Nanobody mutations at a helix and strand surface of a GNAT acetyltransferase

This site on a GNAT family acetyltransferase from the Terrabacteria group poses a mixed chemical problem. Nonpolar side chains lie among acidic and basic ones, across helices, loops and a strand, so a binder must cover greasy surface without leaving buried polar groups unpaired. All structures and binding effects here are computed, not measured.

Target sequence: MHTIAVSACLLGVPCRYDGGSKPNEEVIRFLERHECEVIRICPEVMGGLSIPHPANEIQVREGKRVVCDIEGNDNTDAFEKGARIACERACEKGCTHAILKAKSPSCGVGKIYDGTFSGTLIPGDGVAADLLRTQGIALATEETFKDLFGSDFELDQ

Starting nanobody: EVQLLESGGGEVQPGGSLRLSCAASGFTVSDYYMSWYRQAPGKQREWVSTIYTDGSTDYAESVKGRFTISRDNAKNTLYLQMSSLRAEDTAVYYCARSSVGNYSLTIRFRLVWGQGTLVTVKP

The predicted pose of the binder on its target:
């Protein structure tokens, strides 16, 4: 049995910053094939942000990571709180893997937006993804999980 | 206690239509993601379509535009309307109860299957 953390929006929970979601059928079929026990996480909601809220991107100010929305509000504390809660729940349940929403300032893995609200991607991890990685949890996104988790799970190919 | 009973299979000419039904008991179909799968002779079971709790739908690329998944909540029944049928659609079709669409912290992803109904599209 596999216990895995999954960004809730990929499962149809309407917790995206814009209030929308669409279930990702490839992720859902993977979880069903392997009969996974799933810990749903939505770090932004866990950290106290309302739904909807303005889009946020990660920035660096005076050498420190901050998370600011397009309106200029600093939401760093909420993002860090949500990351801690999400990570604690994943660790308490013994998650070894996570499938996270690509490019998200909370959940992005390997690529995130550059903080200019221009659609430009740079290398990096979201706030929750970064914390989960420090706990030894293997990370993928809905765009990468088939390739990255193949040796750890049987694939439906 | 939980049961899924498929019906509506049969033989059909290429280009024909069939409607499959799946009568559910022991649970409410609108509370779950519900799916159709199919298995052709000698092949792995493959996903066909899913209807989610909010009524939105997804389809495998091979059936998109030809098949329509729907449900009748009053009859607690899932449907698959199949049209423009082809020989490669020949398979046993299975109704499946997928994951619950609620927001519980922990969800065990396990399918519950029906018995299947055979669809044969003549050469």
């Amino acid at each position: 049995m596999h216990t895995i953390a999954v960004s809730a929006c990929l499962l149809g929970v309407p917790c995206r910053y814009d209030g929308g979601s669409k279930p990702n059928e490839e992720v859902i079929r993977f979880l069903e094939r392997h009969e996974c026990e799933v810990i749903r996480i939505c770090p932004e909601v866990m950290g106290g942000l309302s739904i909807p809220h303005p889009a946020n991107e990660i920035q660096v100010r005076e050498g420190k990571r901050v998370v600011c929305d397009i309106e200029g509000n600093d939401n760093t504390d909420a993002f860090e709180k949500g990351a801690r809660i999400a990570c604690e729940r994943a660790c308490e349940k013994g998650c070894t893997h996570a499938i996270l929403k690509a490019k998200s300032p909370s959940c992005g893995v390997g690529k995130i937006y550059d903080g200019t609200f221009s659609g430009t991607l740079i290398p990096g991890d979201g706030v929750a993804a970064d914390l989960l990685r420090t706990q030894g949890i293997a990370l993928a996104t809905e765009e990468t999980f088939k390739d990255l988790f193949g040796s750890d799970f049987e694939l439906d190919q | 206690e939980v049961q899924l009973l498929e019906s509506g299979g049969g033989e059909v000419q290429p280009g024909g239509s069939l409607r499959l039904s799946c009568a559910a008991s022991g649970f409410t179909v609108s509370d779950y993601y519900m799916s159709w799968y199919r298995q052709a002779p000698g092949k792995q079971r493959e996903w066909v379509s899913t209807i989610y709790t909010d009524g939105s739908t997804d389809y495998a690329e091979s059936v998109k535009g030809r098949f329509t998944i729907s449900r009748d909540n009053a009859k607690n029944t899932l449907y698959l309307q199949m049209s423009s049928l082809r020989a490669e659609d020949t398979a046993v079709y299975y109704c499946a109860r997928s994951s619950v669409g609620n927001y519980s912290l922990t969800i065990r992803f396990r399918l519950v299957w029906g018995q299947g109904t055979l669809v044969t599209v003549k050469p």

Mutations are always in the nanobody, and each mutant is built from and compared with the best design so far.

The first mutant carries S98Y, replacing a CDR3 serine that hydrogen bonds to target E32. The prediction makes it a heavy loser for binding. No reliable bound structure emerges, perhaps because the ring cannot fit where the small hydroxyl sits.

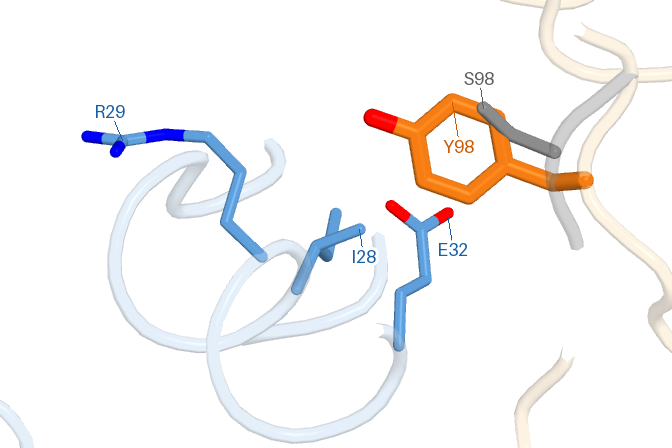
S98Y laid onto the earlier design's pose near target I28, R29 and E32, with the old side chain gray, the new orange and target residues blue. Dashes in these pictures mark polar contacts in a single prediction; some don't hold up in repeat predictions, and the text doesn't count them.

T106L and I107Q change a threonine lying against target E37 and I39 and an isoleucine whose backbone pairs with target V38. Following these mutations, predicted binding is sharply reduced. The complex cannot be modelled with confidence. Both replace beta-branched residues, which favor extended backbones, so strand pairing may suffer.

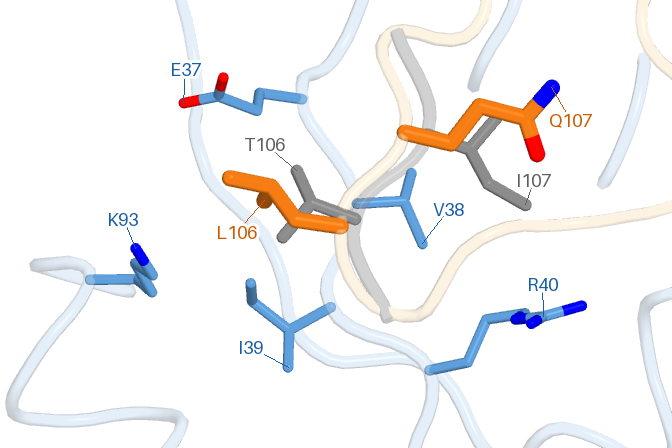
T106L and I107Q beside target E37, V38, I39 and R40.

Y103T replaces a ring resting on target V13 and R40, while L105E alters a residue whose backbone pairs with that arginine. The pair is likely beneficial for binding, and is carried forward. T103 keeps only the backbone hydrogen bond to target R40, and E105 forms a salt bridge with target R89. That charge pairing may help, but neither mutation is isolated here.

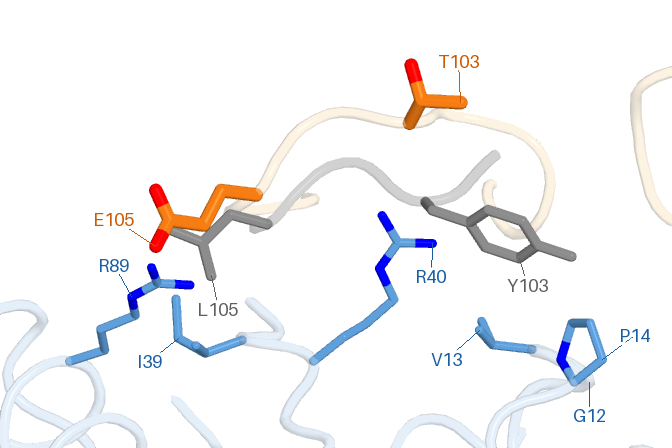
Y103T and L105E with target V13, R40 and R89.

S98G removes the hydroxyl bonded to target E32, and F109D replaces a ring nestled among target L11, L31, E32 and V38. This mutant is a predicted loser by a wide margin. It has no dependable pose. Burying a carboxylate in a largely nonpolar patch is probably costly, and glycine may also loosen the loop.

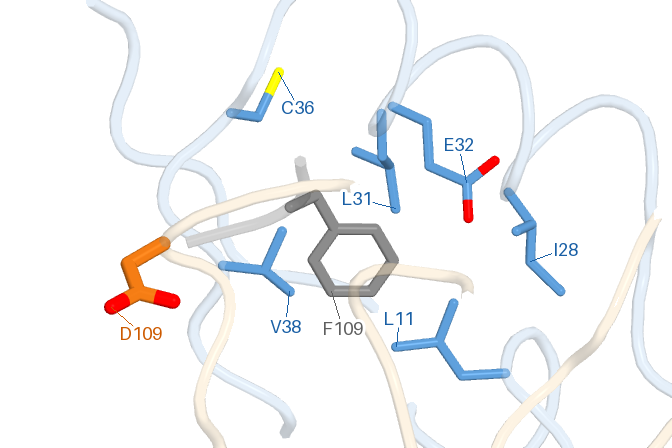
F109D laid onto the earlier design's pose among target L11, L31, E32 and V38.

V100I and I107L alter CDR3 side chains touching target I28 and R40, respectively. With both in place, computed binding is reduced. I100 still meets target I28, while L107 keeps its backbone bond to target V38 but loses the R40 contact. Shape at 107 may matter, though either mutation could be responsible.

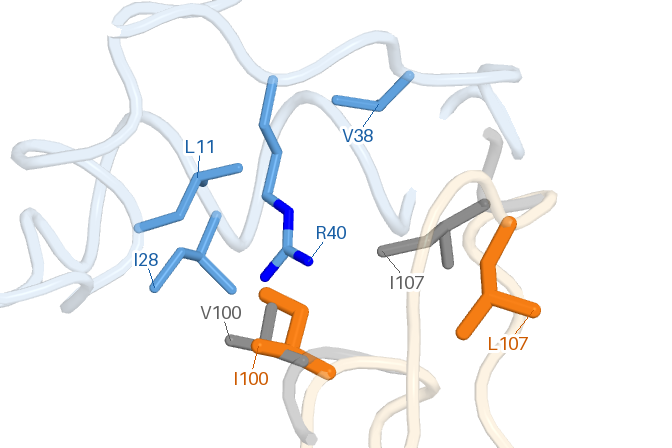
V100I and I107L near target L11, I28, V38 and R40.

T103S trims a residue whose backbone bonds to target R40, and R110K changes one lying against target E35. Together they are likely neutral for binding, and are not kept. Both contacts persist, as seems reasonable for such conservative exchanges.

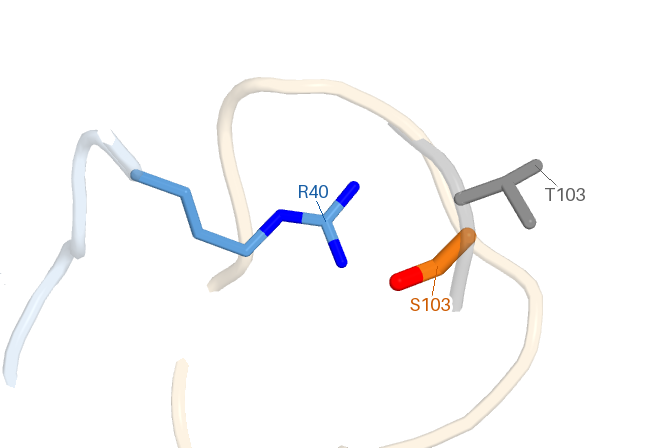
T103S beside target R40.

R108S removes an arginine that touches target M1 and holds target E35 through a salt bridge and a hydrogen bond to its backbone. The prediction marks it a loser for binding. S108 bonds to target E37, and nanobody Y37 to target E32, but these apparently cannot replace a long cation beside an acidic loop.

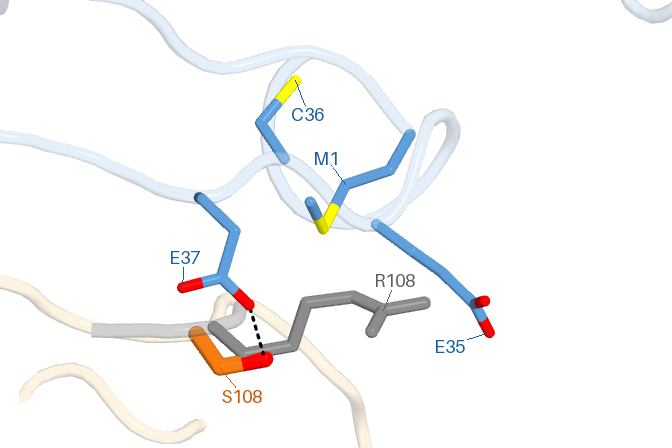
R108S with target M1, E35, C36 and E37.

S98Y is now made alongside T103 and E105, again replacing the serine bonded to target E32. Following the mutation, predicted binding is greatly reduced. Once more no trustworthy pose results, suggesting local crowding that the other CDR3 changes do not relieve.

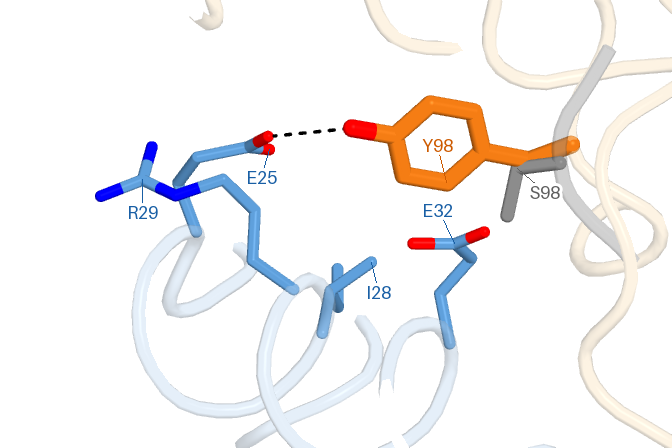
S98Y near target E25, I28, R29 and E32.

I107F enlarges the residue that pairs with target V38 and leans on R40, while L111I reshapes a contact with target E32. The combination is likely very detrimental to binding. No convincing complex forms in the model, so the cause is unclear, although the ring may crowd the paired strands.

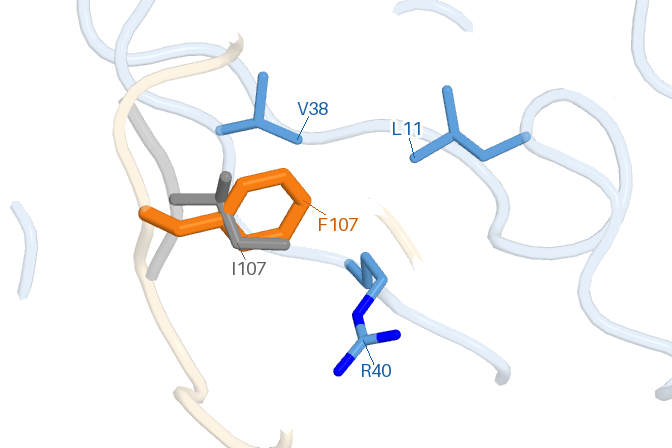
I107F near target L11, V38 and R40.

R108K and F109L change the arginine that bridges to target E35 and the ring among target L11, L31, E32 and V38. The prediction is neutral for binding, and neither is retained. K108 only grazes the target, and L109 loses target L11 but keeps its other contacts. Preserving positive charge and nonpolar bulk may be enough.

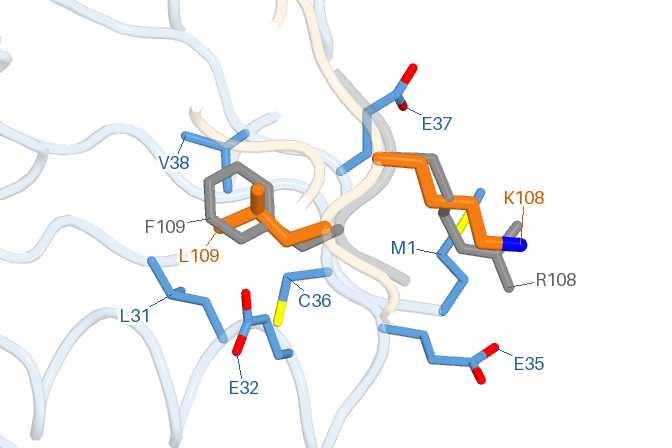
R108K and F109L with target M1, L31, E32, E35 and V38.

F109M alone replaces the same ring, at a position whose backbone pairs with target C36. Following this mutation, predicted binding is enhanced, giving a new best design so far. M109 keeps the backbone bond, gives up target L11 and adds side-chain contact with target I28 and C36. Its flexible, unbranched chain probably follows this surface better than phenylalanine or leucine.

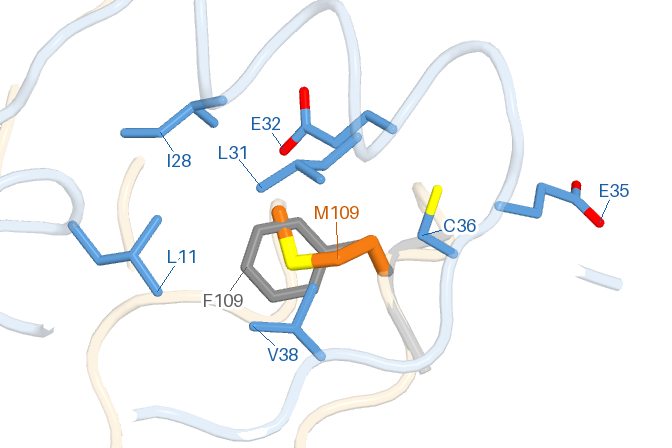
F109M among target L11, I28, L31, E32, C36 and V38.

D58N in CDR2 and E105W in CDR3 replace the acids that form salt bridges with target K22 and R89, respectively. They are likely neutral for binding, and are not adopted. Both bridges disappear, but W105 lies against target R40 and M46, and nanobody W47, T50 and Y52 gain hydrogen bonds to target E25. These gains may offset the losses.

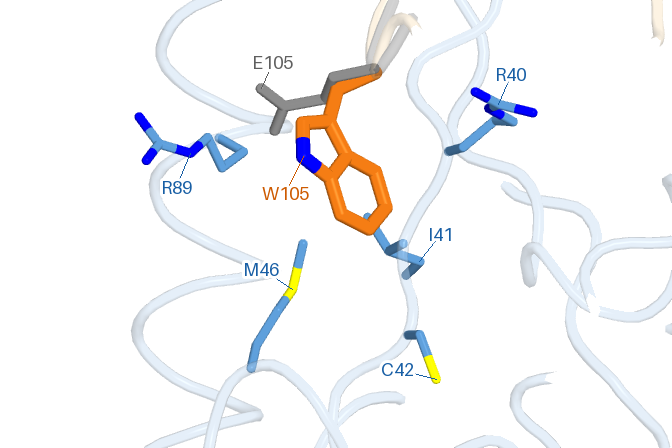
E105W near target R40, M46 and R89.

N102S and E105D shorten two residues whose backbones bond to target R40, the latter also pairing with target R89. This mutant is computed to be neutral for binding and is set aside. S102 scarcely reaches the target, while D105 bridges to both arginines, suggesting that either acid suits this basic patch.

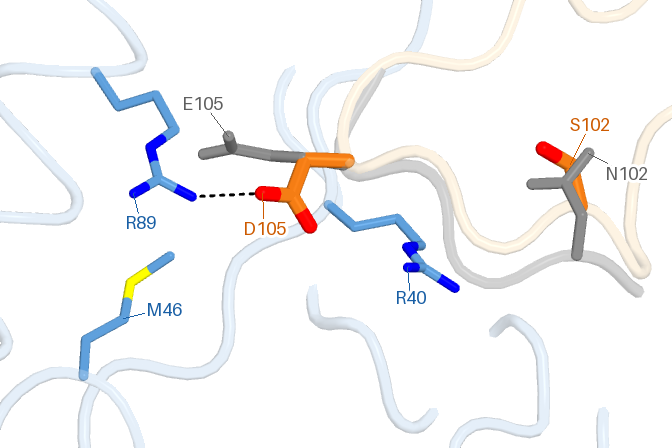
N102S and E105D with target R40, M46 and R89.

Y33W replaces a CDR1 tyrosine that bonds to the backbone of target L11 and touches target P23 and I28; N102W enlarges a residue bonded to target R40. Following these mutations, modelled binding falls steeply. Both hydrogen bonds vanish, as do the salt bridge from nanobody D58 to target K22 and some packing by nanobody W47 and Y52. The bulky indoles may displace the binder, though their effects cannot be separated.

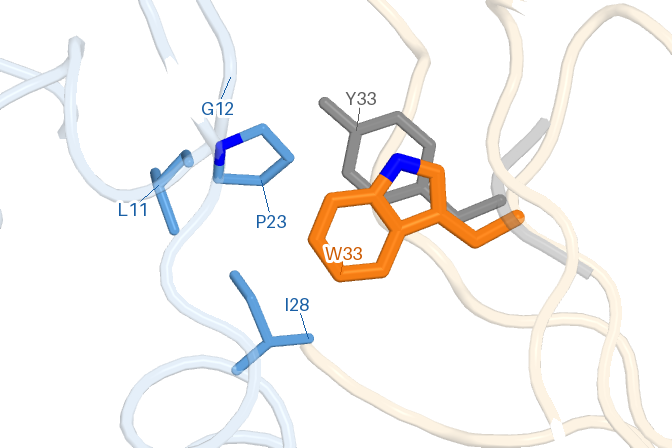
Y33W beside target L11, G12, P23 and I28.

T103Y restores the starting tyrosine where threonine offers only a backbone bond to target R40. It is likely neutral for binding, so threonine stays. The bond remains and the ring adds no packing, which may explain the indifference.

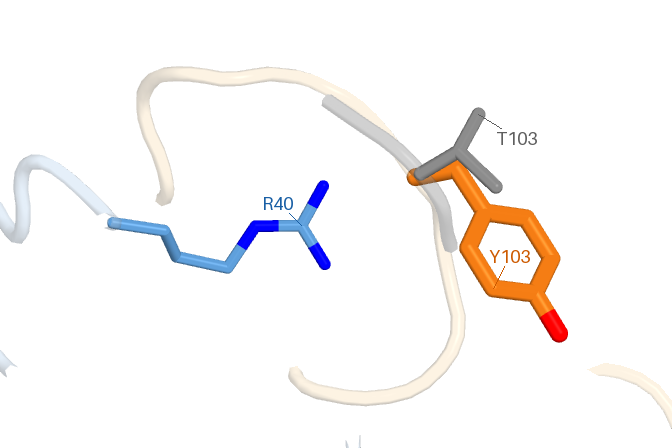
T103Y beside target R40.

T103A and R110K change that same threonine and an arginine that now only brushes target E35. The prediction calls the pair neutral for binding, and it is not kept. A103 retains the backbone bond, which needs no particular side chain, and K110 remains peripheral.

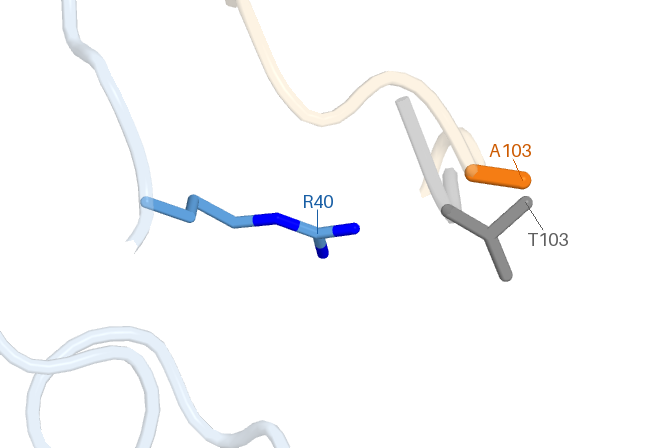
T103A beside target R40.

V100L lengthens a valine touching target L11, and T103Y again replaces the threonine bonded to target R40. Following these mutations, predicted binding is enhanced, and both are kept. L100 spans target L11 and I28, and Y103 now rests on target V13 and R40. Since T103Y alone is neutral, leucine probably supplies the gain, directly or by helping the ring settle.

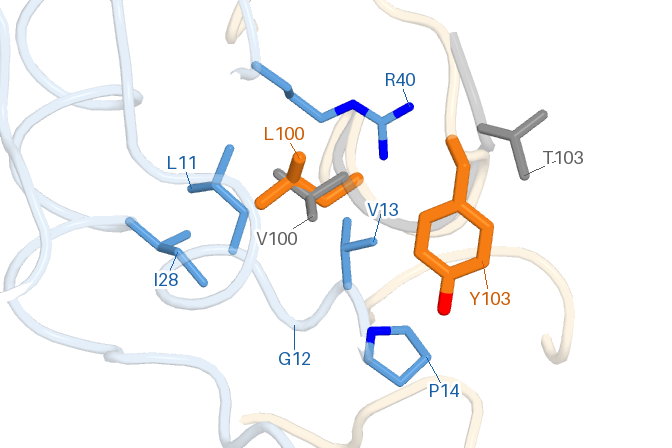
V100L and T103Y with target L11, V13, I28 and R40.

This last mutant is the best overall. It differs from the start by V100L, L105E and F109M, has a confidently modelled interface and is predicted to bind far better.

Final nanobody: EVQLLESGGGEVQPGGSLRLSCAASGFTVSDYYMSWYRQAPGKQREWVSTIYTDGSTDYAESVKGRFTISRDNAKNTLYLQMSSLRAEDTAVYYCARSSLGNYSETIRMRLVWGQGTLVTVKP

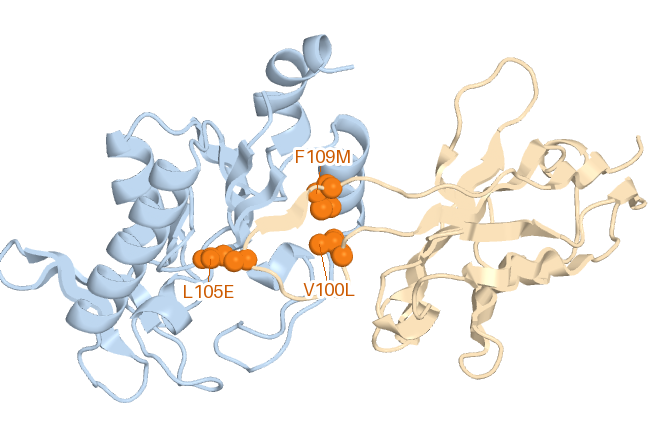
The whole final complex, with the target pale blue, the binder pale orange and side chains that differ from the start as orange spheres.

The predictions favor a CDR3 whose backbone at 105, 107 and 109 pairs with target R40, V38 and C36, with T106 and I107 retained. Beside this pairing they favor nonpolar side chains: methionine at 109 against target L31 and V38, and leucine at 100 across target L11 and I28. They also favor a small serine at 98 facing target E32 and a cation at 108 near the acidic loop. An acid at 105 suits target R89, although tryptophan is tolerated alongside D58N. Nanobody Y33, W47, Y52 and D58 cover the adjoining surface, while 103 accepts varied side chains and 110 accepts lysine.

The clearest things to avoid are tyrosine at 98 and serine at 108. On the weaker evidence of paired mutations, the predictions also disfavor an acid at 109, replacing I107, and tryptophans together at 33 and 102.